The target is the bacillithiol system protein YtxJ from Salisediminibacterium halotolerans.

Target sequence: MKMYKLIRQDDLDAMINQHSRFLLYKNSTTCPVSTEAFEEVRSYSEEDEALPVAYLHVQEAREASDYAANYFDVRHKSPQILLVENGSCSWNASHWHITADAIRSVAEK

Starting nanobody, numbered sequentially along the chain: EVQLVESGGGLVQPGGSLRLSCAASGRTFGIDQVGWFRQAPGKGRELVASIDVGTGTTYYPDSVEGRFTISRDNAKRMVYLQMNSLRAEDTAVYYCAAVVLLPSGEYDEYWGQGTQVTVSS

Backbone model:
């Protein structure tokens, strides 16, 4: 179980090319909600059956974050998590809806 | 700045119902998500319901699923928590909270002061 840090657009393209299913987590380093959400995401990533988790910090990866919003056609929020399947977003959640239970539920489908 | 004020708490018997209200005032146009949290003595604060303002999507943890319902009245700038089939374990201070998109493009959170719910025979 490994979390992959993304900084640039090319990092996201690599994740899309290498993984048919993965989670993309957009973190805010300035928002209290993001601290709790990141802990939930990290907890999920430590589970035996966890999907790969890519994450970015919006404040240091704004171009990659904007690119993801445009590419997946999902309005940017932070914190936000997206389930990416075969290059498309099939599920997303923001703020308090980002929980390990919710992520596991959609990942097991 | 957003102000949130909870009301509707009180004493209720097991199996009973209560409806909590959360009144929002101030700069409310940026509210993106609203949630209800609870905190029992000596325990951490836990989310019991939330609603995404834009999509209307709701979330409930397993502990309250099927018993609690979050809803909004946009005209009154109110958010409600309908609590049914209450149990002793639901005894807690209940807080309304909102996530707000600021003009800077960042998000911040605002909390009410809480309302006590006590479920006891």
């Amino acid at each position: 179980m490994k979390m992959y840090k993304l900084i640039r657009q090319d990092d996201l393209d690599a994740m899309i090319n290498q993984h048919s299913r993965f989670l993309l987590y957009k973190n805010s380093t300035t928002c209290p909600v993001s601290t709790e959400a990141f802990e939930e995401v990290r907890s999920y990533s430590e589970e035996d059956e966890a999907l790969p988790v890519a994450y970015l910090h919006v404040q240091e990866a704004r171009e990659a974050s904007d690119y993801a919003a445009n590419y997946f056609d999902v309005r940017h929020k932070s914190p936000q998590i997206l389930l990416v399947e075969n290059g498309s977003c099939s599920w997303n959640a923001s703020h308090w809806h980002i929980t390990a239970d919710a992520i596991r539920s959609v990942a097991e489908k | 700045e957003v102000q949130l004020v909870e009301s509707g708490g009180g004493l209720v018997q097991p199996g009973g119902s209560l409806r909590l209200s959360c009144a929002a005032s101030g700069r409310t146009f940026g509210i993106d998500q609203v949630g209800w949290f609870r905190q029992a003595p000596g325990k951490g604060r836990e989310l019991v319901a939330s609603i995404d303002v834009g999509t209307g999507t709701t979330y409930y943890p397993d502990s309250v699923e099927g018993r609690f319902t979050i809803s909004r009245d946009n005209a009154k700038r109110m958010v409600y928590l309908q609590m049914n089939s209450l149990r002793a374990e639901d005894t807690a201070v209940y807080y309304c909270a909102a996530v707000v998109l600021l003009p800077s493009g960042e998000y911040d959170e605002y909390w009410g002061q809480g309302t006590q719910v006590t479920v006891s025979s």

All structures and changes in binding described here are computed predictions, not experimental measurements.

## Variant 1

With isoleucine in place of the binder's Thr58 (CDR2) and Val99 (CDR3), and proline in place of Tyr107 (CDR3), predicted binding is improved. Pro107 exchanges the tyrosine's contact with target Lys77 for one with Cys31 and stays against His95. Ile99, like the valine, lies on target His95 and Trp96, while position 58 still only grazes His97. Binder Gln33 gains a hydrogen bond to target Ser94, although Asp52 loses its salt bridge to Lys77. A closer nonpolar fit may explain the gain, but no substitution is tested alone. This variant becomes the template.

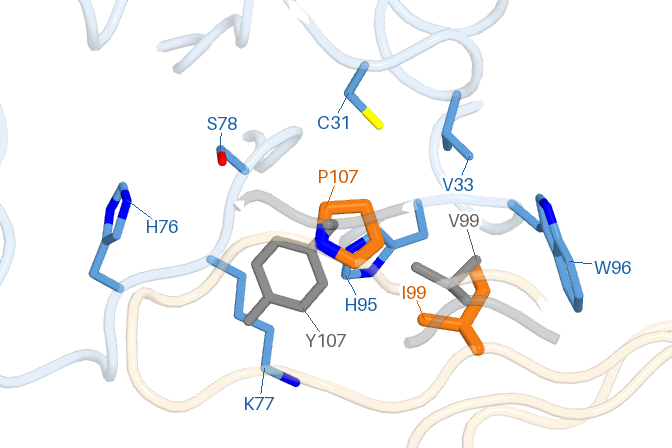
Pro107 and Ile99 near target Cys31, Lys77, His95 and Trp96, with old side chains gray, new ones orange and target residues blue. Only one of the repeated predictions is pictured each time, with dashes for its possible hydrogen bonds; a bond that most other predictions lack is treated as absent in the text.

## Variant 2

Threonine in place of Asp52 and serine in place of Ile58, both in CDR2, accompany aspartate in place of Gly105 in CDR3. Predicted binding is sharply reduced. Asp52 rests against target His97 and bonds to it through its own backbone, whereas Thr52 hardly reaches it. Position 58 stays peripheral. Gly105 forms a main-chain hydrogen bond with target Ser78; Asp105 still bonds to that residue and adds contact with His76. Binder Leu101, however, leaves target Lys77, so both loops may be disturbed. The template is kept.

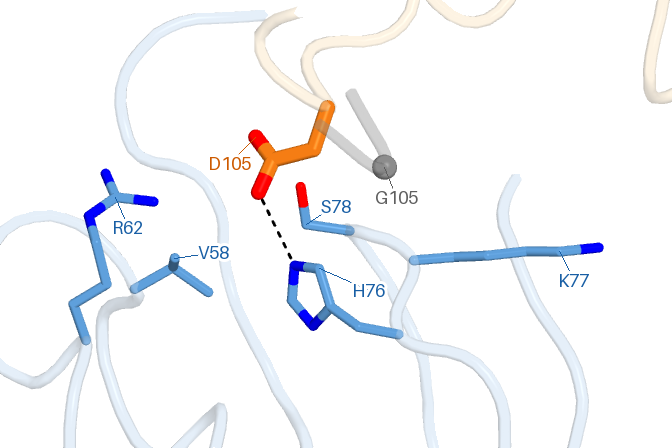
Aspartate in place of Gly105, with target His76, Lys77 and Ser78.

## Variant 3

This variant has serine in place of Asp32 (CDR1), isoleucine in place of Tyr59 (CDR2) and proline in place of Glu109 (CDR3), and its predicted binding is improved. Ile59 sits against target His97, whereas the tyrosine contacts Thr99. Ser32 gives up a salt bridge to target Lys77, and Pro109 a contact with Val33, so both contacts appear dispensable. The backbone of binder Gly105 gains a hydrogen bond to target His95. Nonpolar cover for the His97 ring is one possible source of the benefit. All three substitutions enter the template.

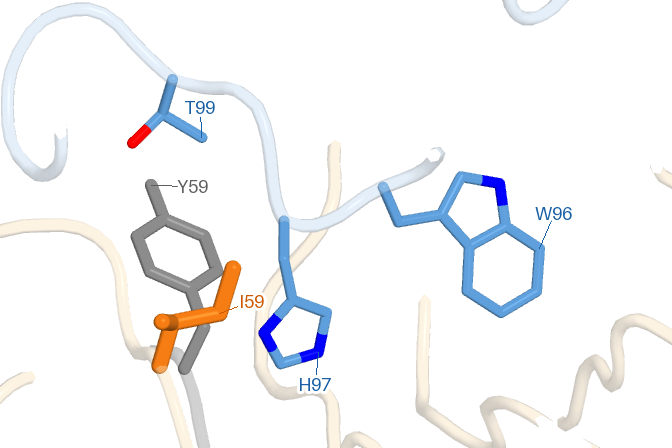
Isoleucine in place of Tyr59, with target Trp96, His97 and Thr99.

## Variant 4

Phenylalanine in place of both Asp52 (CDR2) and Ser104 (CDR3), with aspartate in place of Glu106 (CDR3), leaves predicted binding greatly reduced. No reliable complex emerges, so the new contacts are unknown. In the template, Ser104 and Glu106 only skim the target, while Asp52 lies directly against target His97, where a bulky ring may not fit. The substitutions are discarded.

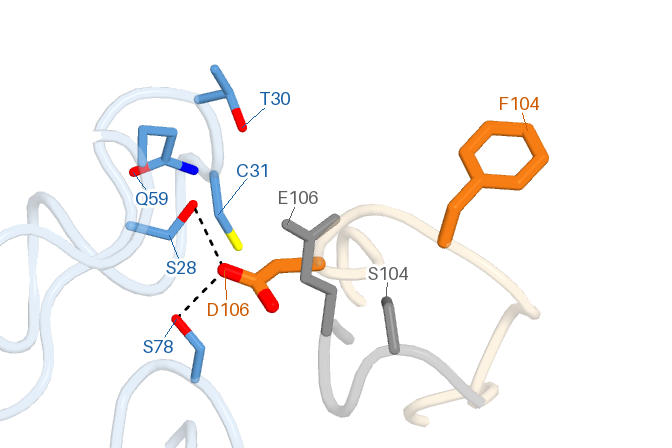
Asp106 and Phe104 of the variant, with target Ser28, Thr30 and Ser78.

## Variant 5

The binder receives threonine in place of Ser50 (CDR2), and valine in place of Ala97 and tyrosine in place of Ile99 (CDR3). Predicted binding is much reduced, and the docking geometry is uncertain. In the template, Ser50 hydrogen-bonds to target His97, Ala97 touches Trp96, and Ile99 contacts His95 and Trp96. Each replacement is larger, which suggests crowding around these rings. The template stands.

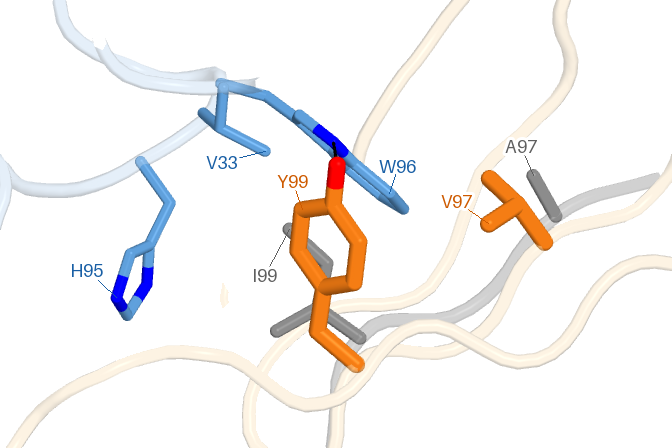
Tyr99 and Val97 of the variant, with target Val33, His95 and Trp96.

## Variant 6

Asparagine in place of Asp52 (CDR2) and Pro107 (CDR3) is combined with tyrosine in place of Ile99 (CDR3). Again predicted binding is strongly reduced, with no dependable placement on the target. The template's Pro107 meets target Cys31, Val33 and His95, a partly nonpolar patch that a flexible, polar residue may suit poorly. Tyr99 recurs from variant 5, but its effect is not isolated. Nothing is carried forward.

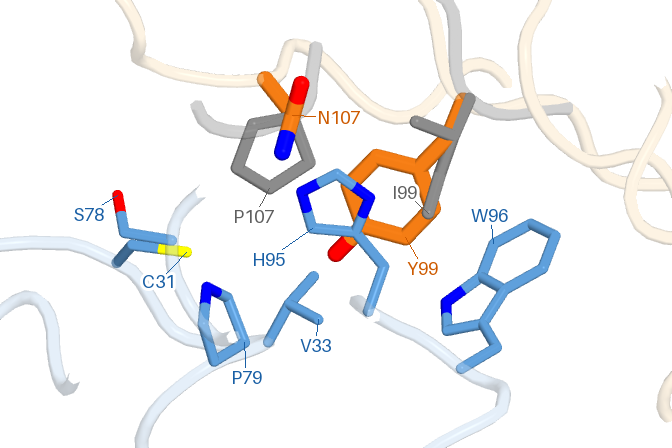
Asn107 and Tyr99 near target Cys31, Val33, His95 and Trp96, with the variant overlaid on the template's pose.

## Variant 7

With tryptophan in place of Val34 (CDR1) and Ala98 (CDR3), and asparagine in place of Ile59 (CDR2), predicted binding is markedly reduced. Asn59 keeps the isoleucine's contact with target His97 and adds a hydrogen bond. Both tryptophans, like the residues they replace, scarcely touch target Trp96. The contacts do not explain the loss, though such large rings could strain the nanobody's own fold. The template is retained.

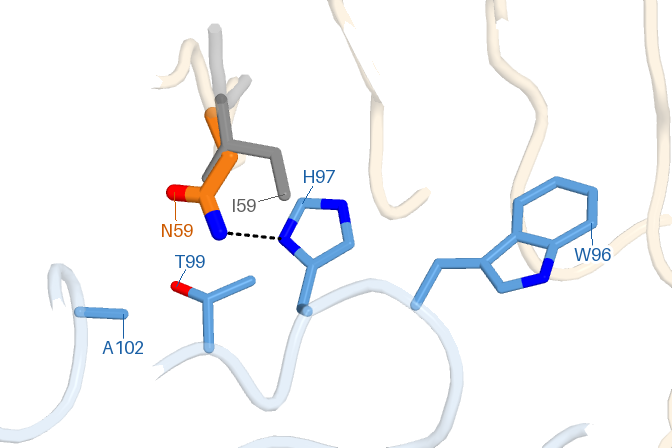
Asparagine in place of Ile59, with target Trp96, His97 and Thr99.

## Variant 8

Here the substitutions are proline in place of Val34 (CDR1), lysine in place of Ile59 (CDR2) and threonine in place of Ala97 (CDR3). Predicted binding is heavily reduced, and the binder cannot be placed with confidence. Proline could distort the strand beside binder Gln33, which hydrogen-bonds to target Ser94 and Trp96. Lysine also brings charge to the His97 contact, and threonine adds bulk beside Trp96. The variant is set aside.

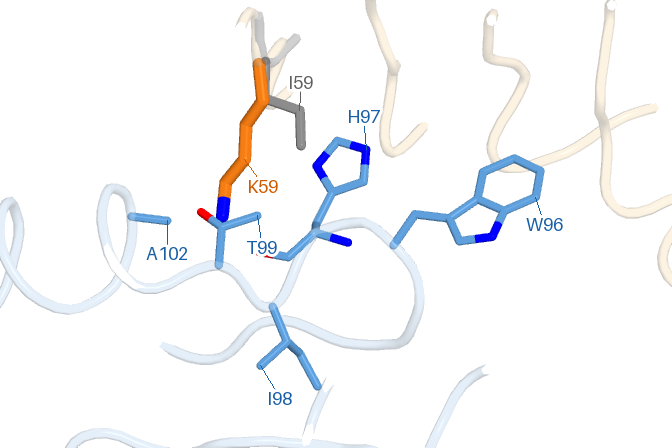
Lysine in place of Ile59 near target Trp96, His97 and Thr99, with the variant overlaid on the template's pose.

## Variant 9

Tyrosine in place of Ile59 (CDR2) and Pro107 (CDR3) restores two starting residues, alongside glutamine in place of Glu106 (CDR3). The result is greatly reduced predicted binding. Tyr107 reaches target Lys77 and His95 but lacks the proline's contacts with Cys31 and Val33. Tyr59 touches target His97 and Thr99, yet binder Ser50 and Asp52 both lose contacts with His97. Position 106 remains marginal. The larger rings may shift the binder unfavorably, and the template is kept.

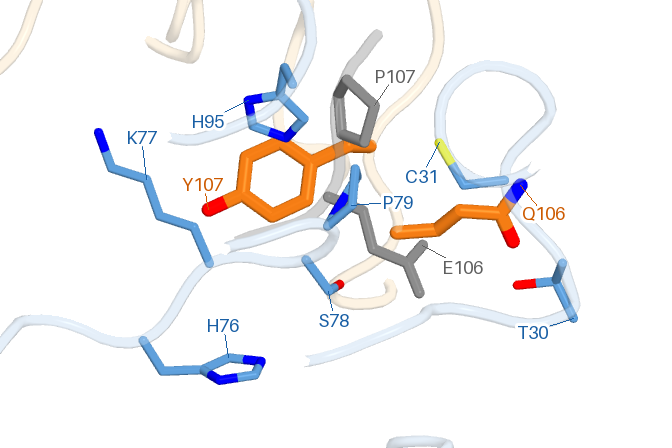
Tyr107 and Gln106 of the variant, with target Thr30, Cys31, Lys77 and His95.

## Variant 10

Leucine in place of Gln33 (CDR1), with phenylalanine in place of Ile99 and tyrosine in place of Pro107 (CDR3), gives strongly reduced predicted binding. Gln33 hydrogen-bonds to target Ser94 and to the backbone of Ser94 and Trp96. Leucine's side chain cannot do this and merely rests on His95. Phe99 keeps the isoleucine's partners, but binder Ala97 loses target Trp96. A new bond from Tyr107 to target Ser94 apparently does not compensate. The template stays.

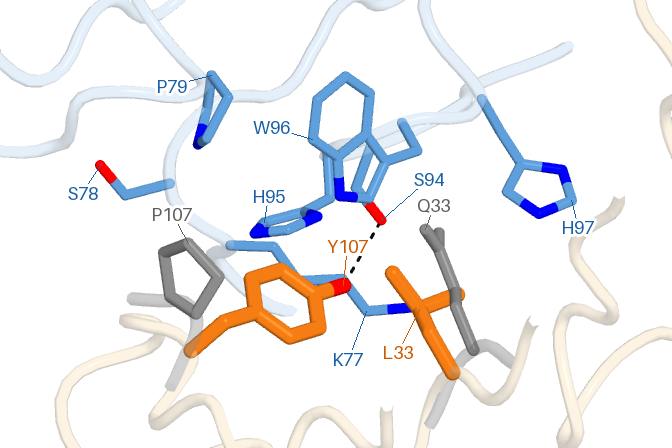
Tyr107 and Leu33 of the variant, with target Lys77, Ser94, His95 and Trp96.

## Variant 11

This variant carries asparagine in place of Ser50 (CDR2), and isoleucine in place of Ala97 and arginine in place of Gly105 (CDR3). Predicted binding is severely reduced, without a credible bound arrangement. All three template residues are small and close to the target: Ser50 at His97, Ala97 at Trp96, and Gly105 at Ser78 and His95. Larger side chains plausibly obstruct that approach. None is adopted.

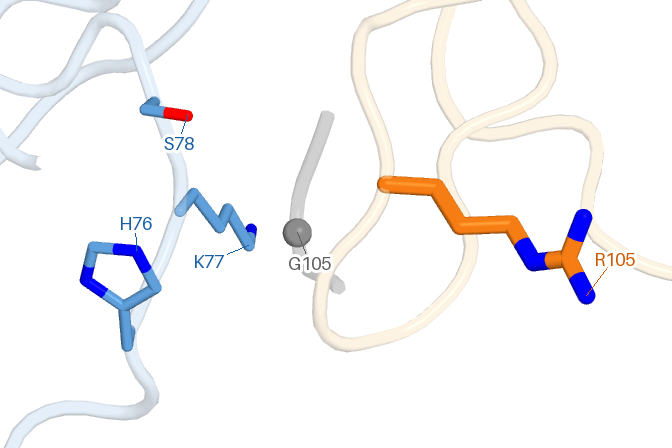
Arginine in place of Gly105 near target His76, Lys77 and Ser78, with the variant overlaid on the template's pose.

## Variant 12

Serine in place of Ile51 (CDR2) joins tyrosine in place of Ser104 and phenylalanine in place of Pro107 (CDR3), and predicted binding is much reduced. Phe107 preserves the proline's contacts with target Cys31, Val33 and His95, while positions 51 and 104 remain peripheral. Binder Gly105 trades its bond to target His95 for another to Ser78. These small changes leave the drop unexplained, though loss of proline's rigidity or of internal support from Ile51 could contribute. The template is retained.

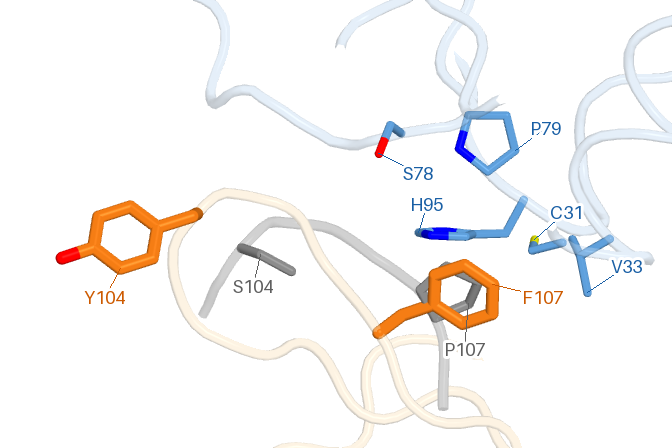
Phe107 and Tyr104 of the variant, with target Cys31, Val33 and His95.

## Variant 13

With valine in place of Gln33 and leucine in place of Val34 (CDR1), plus tryptophan in place of Asp52 (CDR2), predicted binding is sharply reduced. The position of the binder is unresolved. Valine cannot reproduce the glutamine's hydrogen bonds to target Ser94 and Trp96, and tryptophan may crowd His97. These substitutions are dropped.

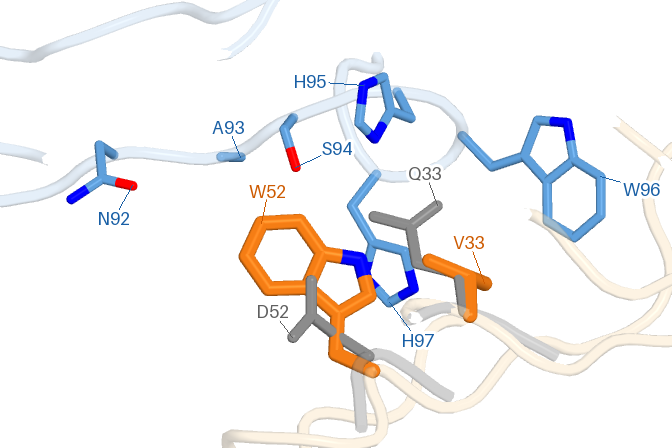
Val33 and Trp52 near target Ser94, His95, Trp96 and His97, with the variant overlaid on the template's pose.

## Variant 14

Leucine in place of Ser50 (CDR2) comes with aspartate in place of Leu101 and alanine in place of Gly105 (CDR3). Predicted binding is greatly reduced. Leu50 contacts target Trp96 and His97 but forfeits the serine's hydrogen bond. The binder's new Asp101 meets target His95, abandoning Arg75 and Lys77 despite their opposite charge. Ala105 lacks the glycine's bonds to target Ser78 and His95, suggesting a displaced loop. The template stands.

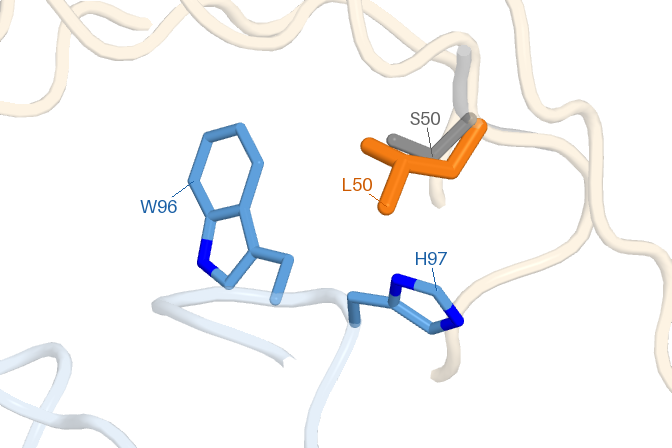
Leucine in place of Ser50, with target Trp96 and His97.

## Variant 15

The binder now has leucine in place of Gln33 (CDR1), serine in place of Thr57 (CDR2) and tyrosine in place of Pro107 (CDR3). Once more, predicted binding is strongly reduced. Leu33 lies along target His95, Trp96 and His97 without the glutamine's hydrogen bonds. Tyr107 spreads over target Lys77, Ser78, Pro79, Ser94 and His95, but binder Asp52 and Gly105 lose their bonds to His97 and His95, respectively. Position 57 stays marginal. Broader contact seems a poor substitute for these bonds, and the template is kept.

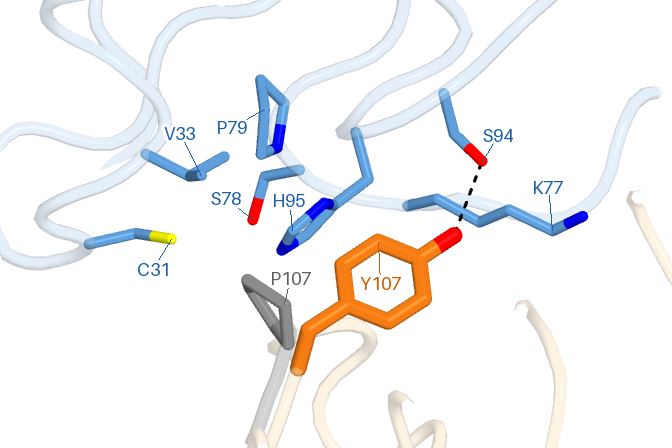
Tyrosine in place of Pro107, with target Lys77, Ser78, Pro79, Ser94 and His95.

## Variant 16

Glutamine in place of Asp52 (CDR2), with phenylalanine in place of both Ile99 and Gly105 (CDR3), leaves predicted binding markedly reduced. Gln52 and Phe99 keep their predecessors' contacts with target His95, Trp96 and His97. Phe105, however, loses the glycine's backbone bonds, and binder Pro107 separates from target Cys31, Val33 and His95. The added rings probably push CDR3 away. The variant is not retained.

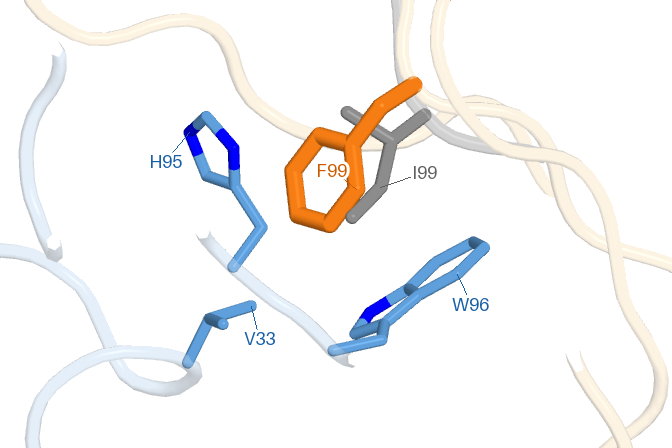
Phenylalanine in place of Ile99, with target Val33, His95 and Trp96.

## Variant 17

Serine in place of Ile59 (CDR2) is combined with arginine in place of Ser104 and lysine in place of Gly105 (CDR3). Predicted binding is heavily reduced. Ser59 only brushes target His97, and neither basic residue holds a lasting contact. Binder Leu101 loses target Lys77, and Pro107 loses Cys31 and Val33. Repulsion from target Arg75 and Lys77 may compound the loss of glycine. The template is kept.

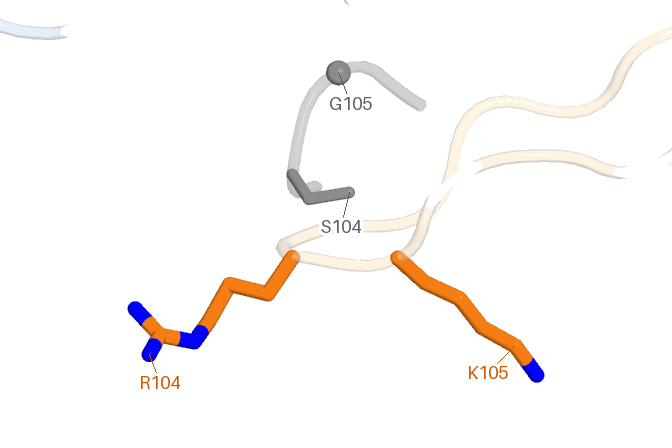
Lys105 and Arg104, with the template overlaid on the variant's pose and no target residue near enough to draw.

## What the predictions favor

Variant 3 is the best design, with a confidently modelled interface and predicted binding greatly improved over the start. It carries Ser32, Ile58, Ile59, Ile99, Pro107 and Pro109.

Final sequence: EVQLVESGGGLVQPGGSLRLSCAASGRTFGISQVGWFRQAPGKGRELVASIDVGTGTIIYPDSVEGRFTISRDNAKRMVYLQMNSLRAEDTAVYYCAAIVLLPSGEPDPYWGQGTQVTVSS

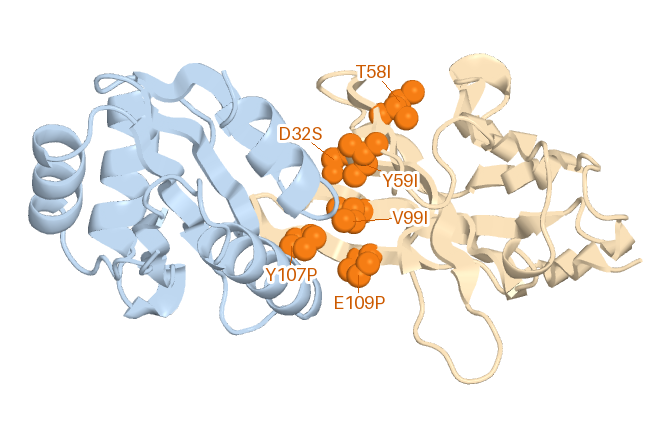
The final complex, with the target pale blue, the binder pale orange and side chains that differ from the start as orange spheres.

The interface centers on target Ser94 to His97. Substitutions are only tested in groups, so individual preferences are inferred. The predictions favor glutamine at binder position 33 for hydrogen bonding to this segment. Around target Trp96, they favor framework Phe37, a small Ala97 and an aliphatic Ile99. At target His97, they favor a small hydrogen-bonding Ser50, together with Asp52 and a nonpolar Ile59.

In CDR3, Leu101 lies against target Arg75 and Lys77, Gly105 bonds through its backbone to Ser78 and His95, and compact Pro107 covers Cys31, Val33 and His95. Salt bridges to target Lys77 appear unnecessary. Binder Asp62 remains near the like-charged target Asp101, an untested possible weakness.

The predictions disfavor nonpolar replacements for binder Gln33, added bulk at positions 50 and 97, aromatic rings at 99 and 107, the tested replacements for Asp52, and any of the side chains tried in place of Gly105.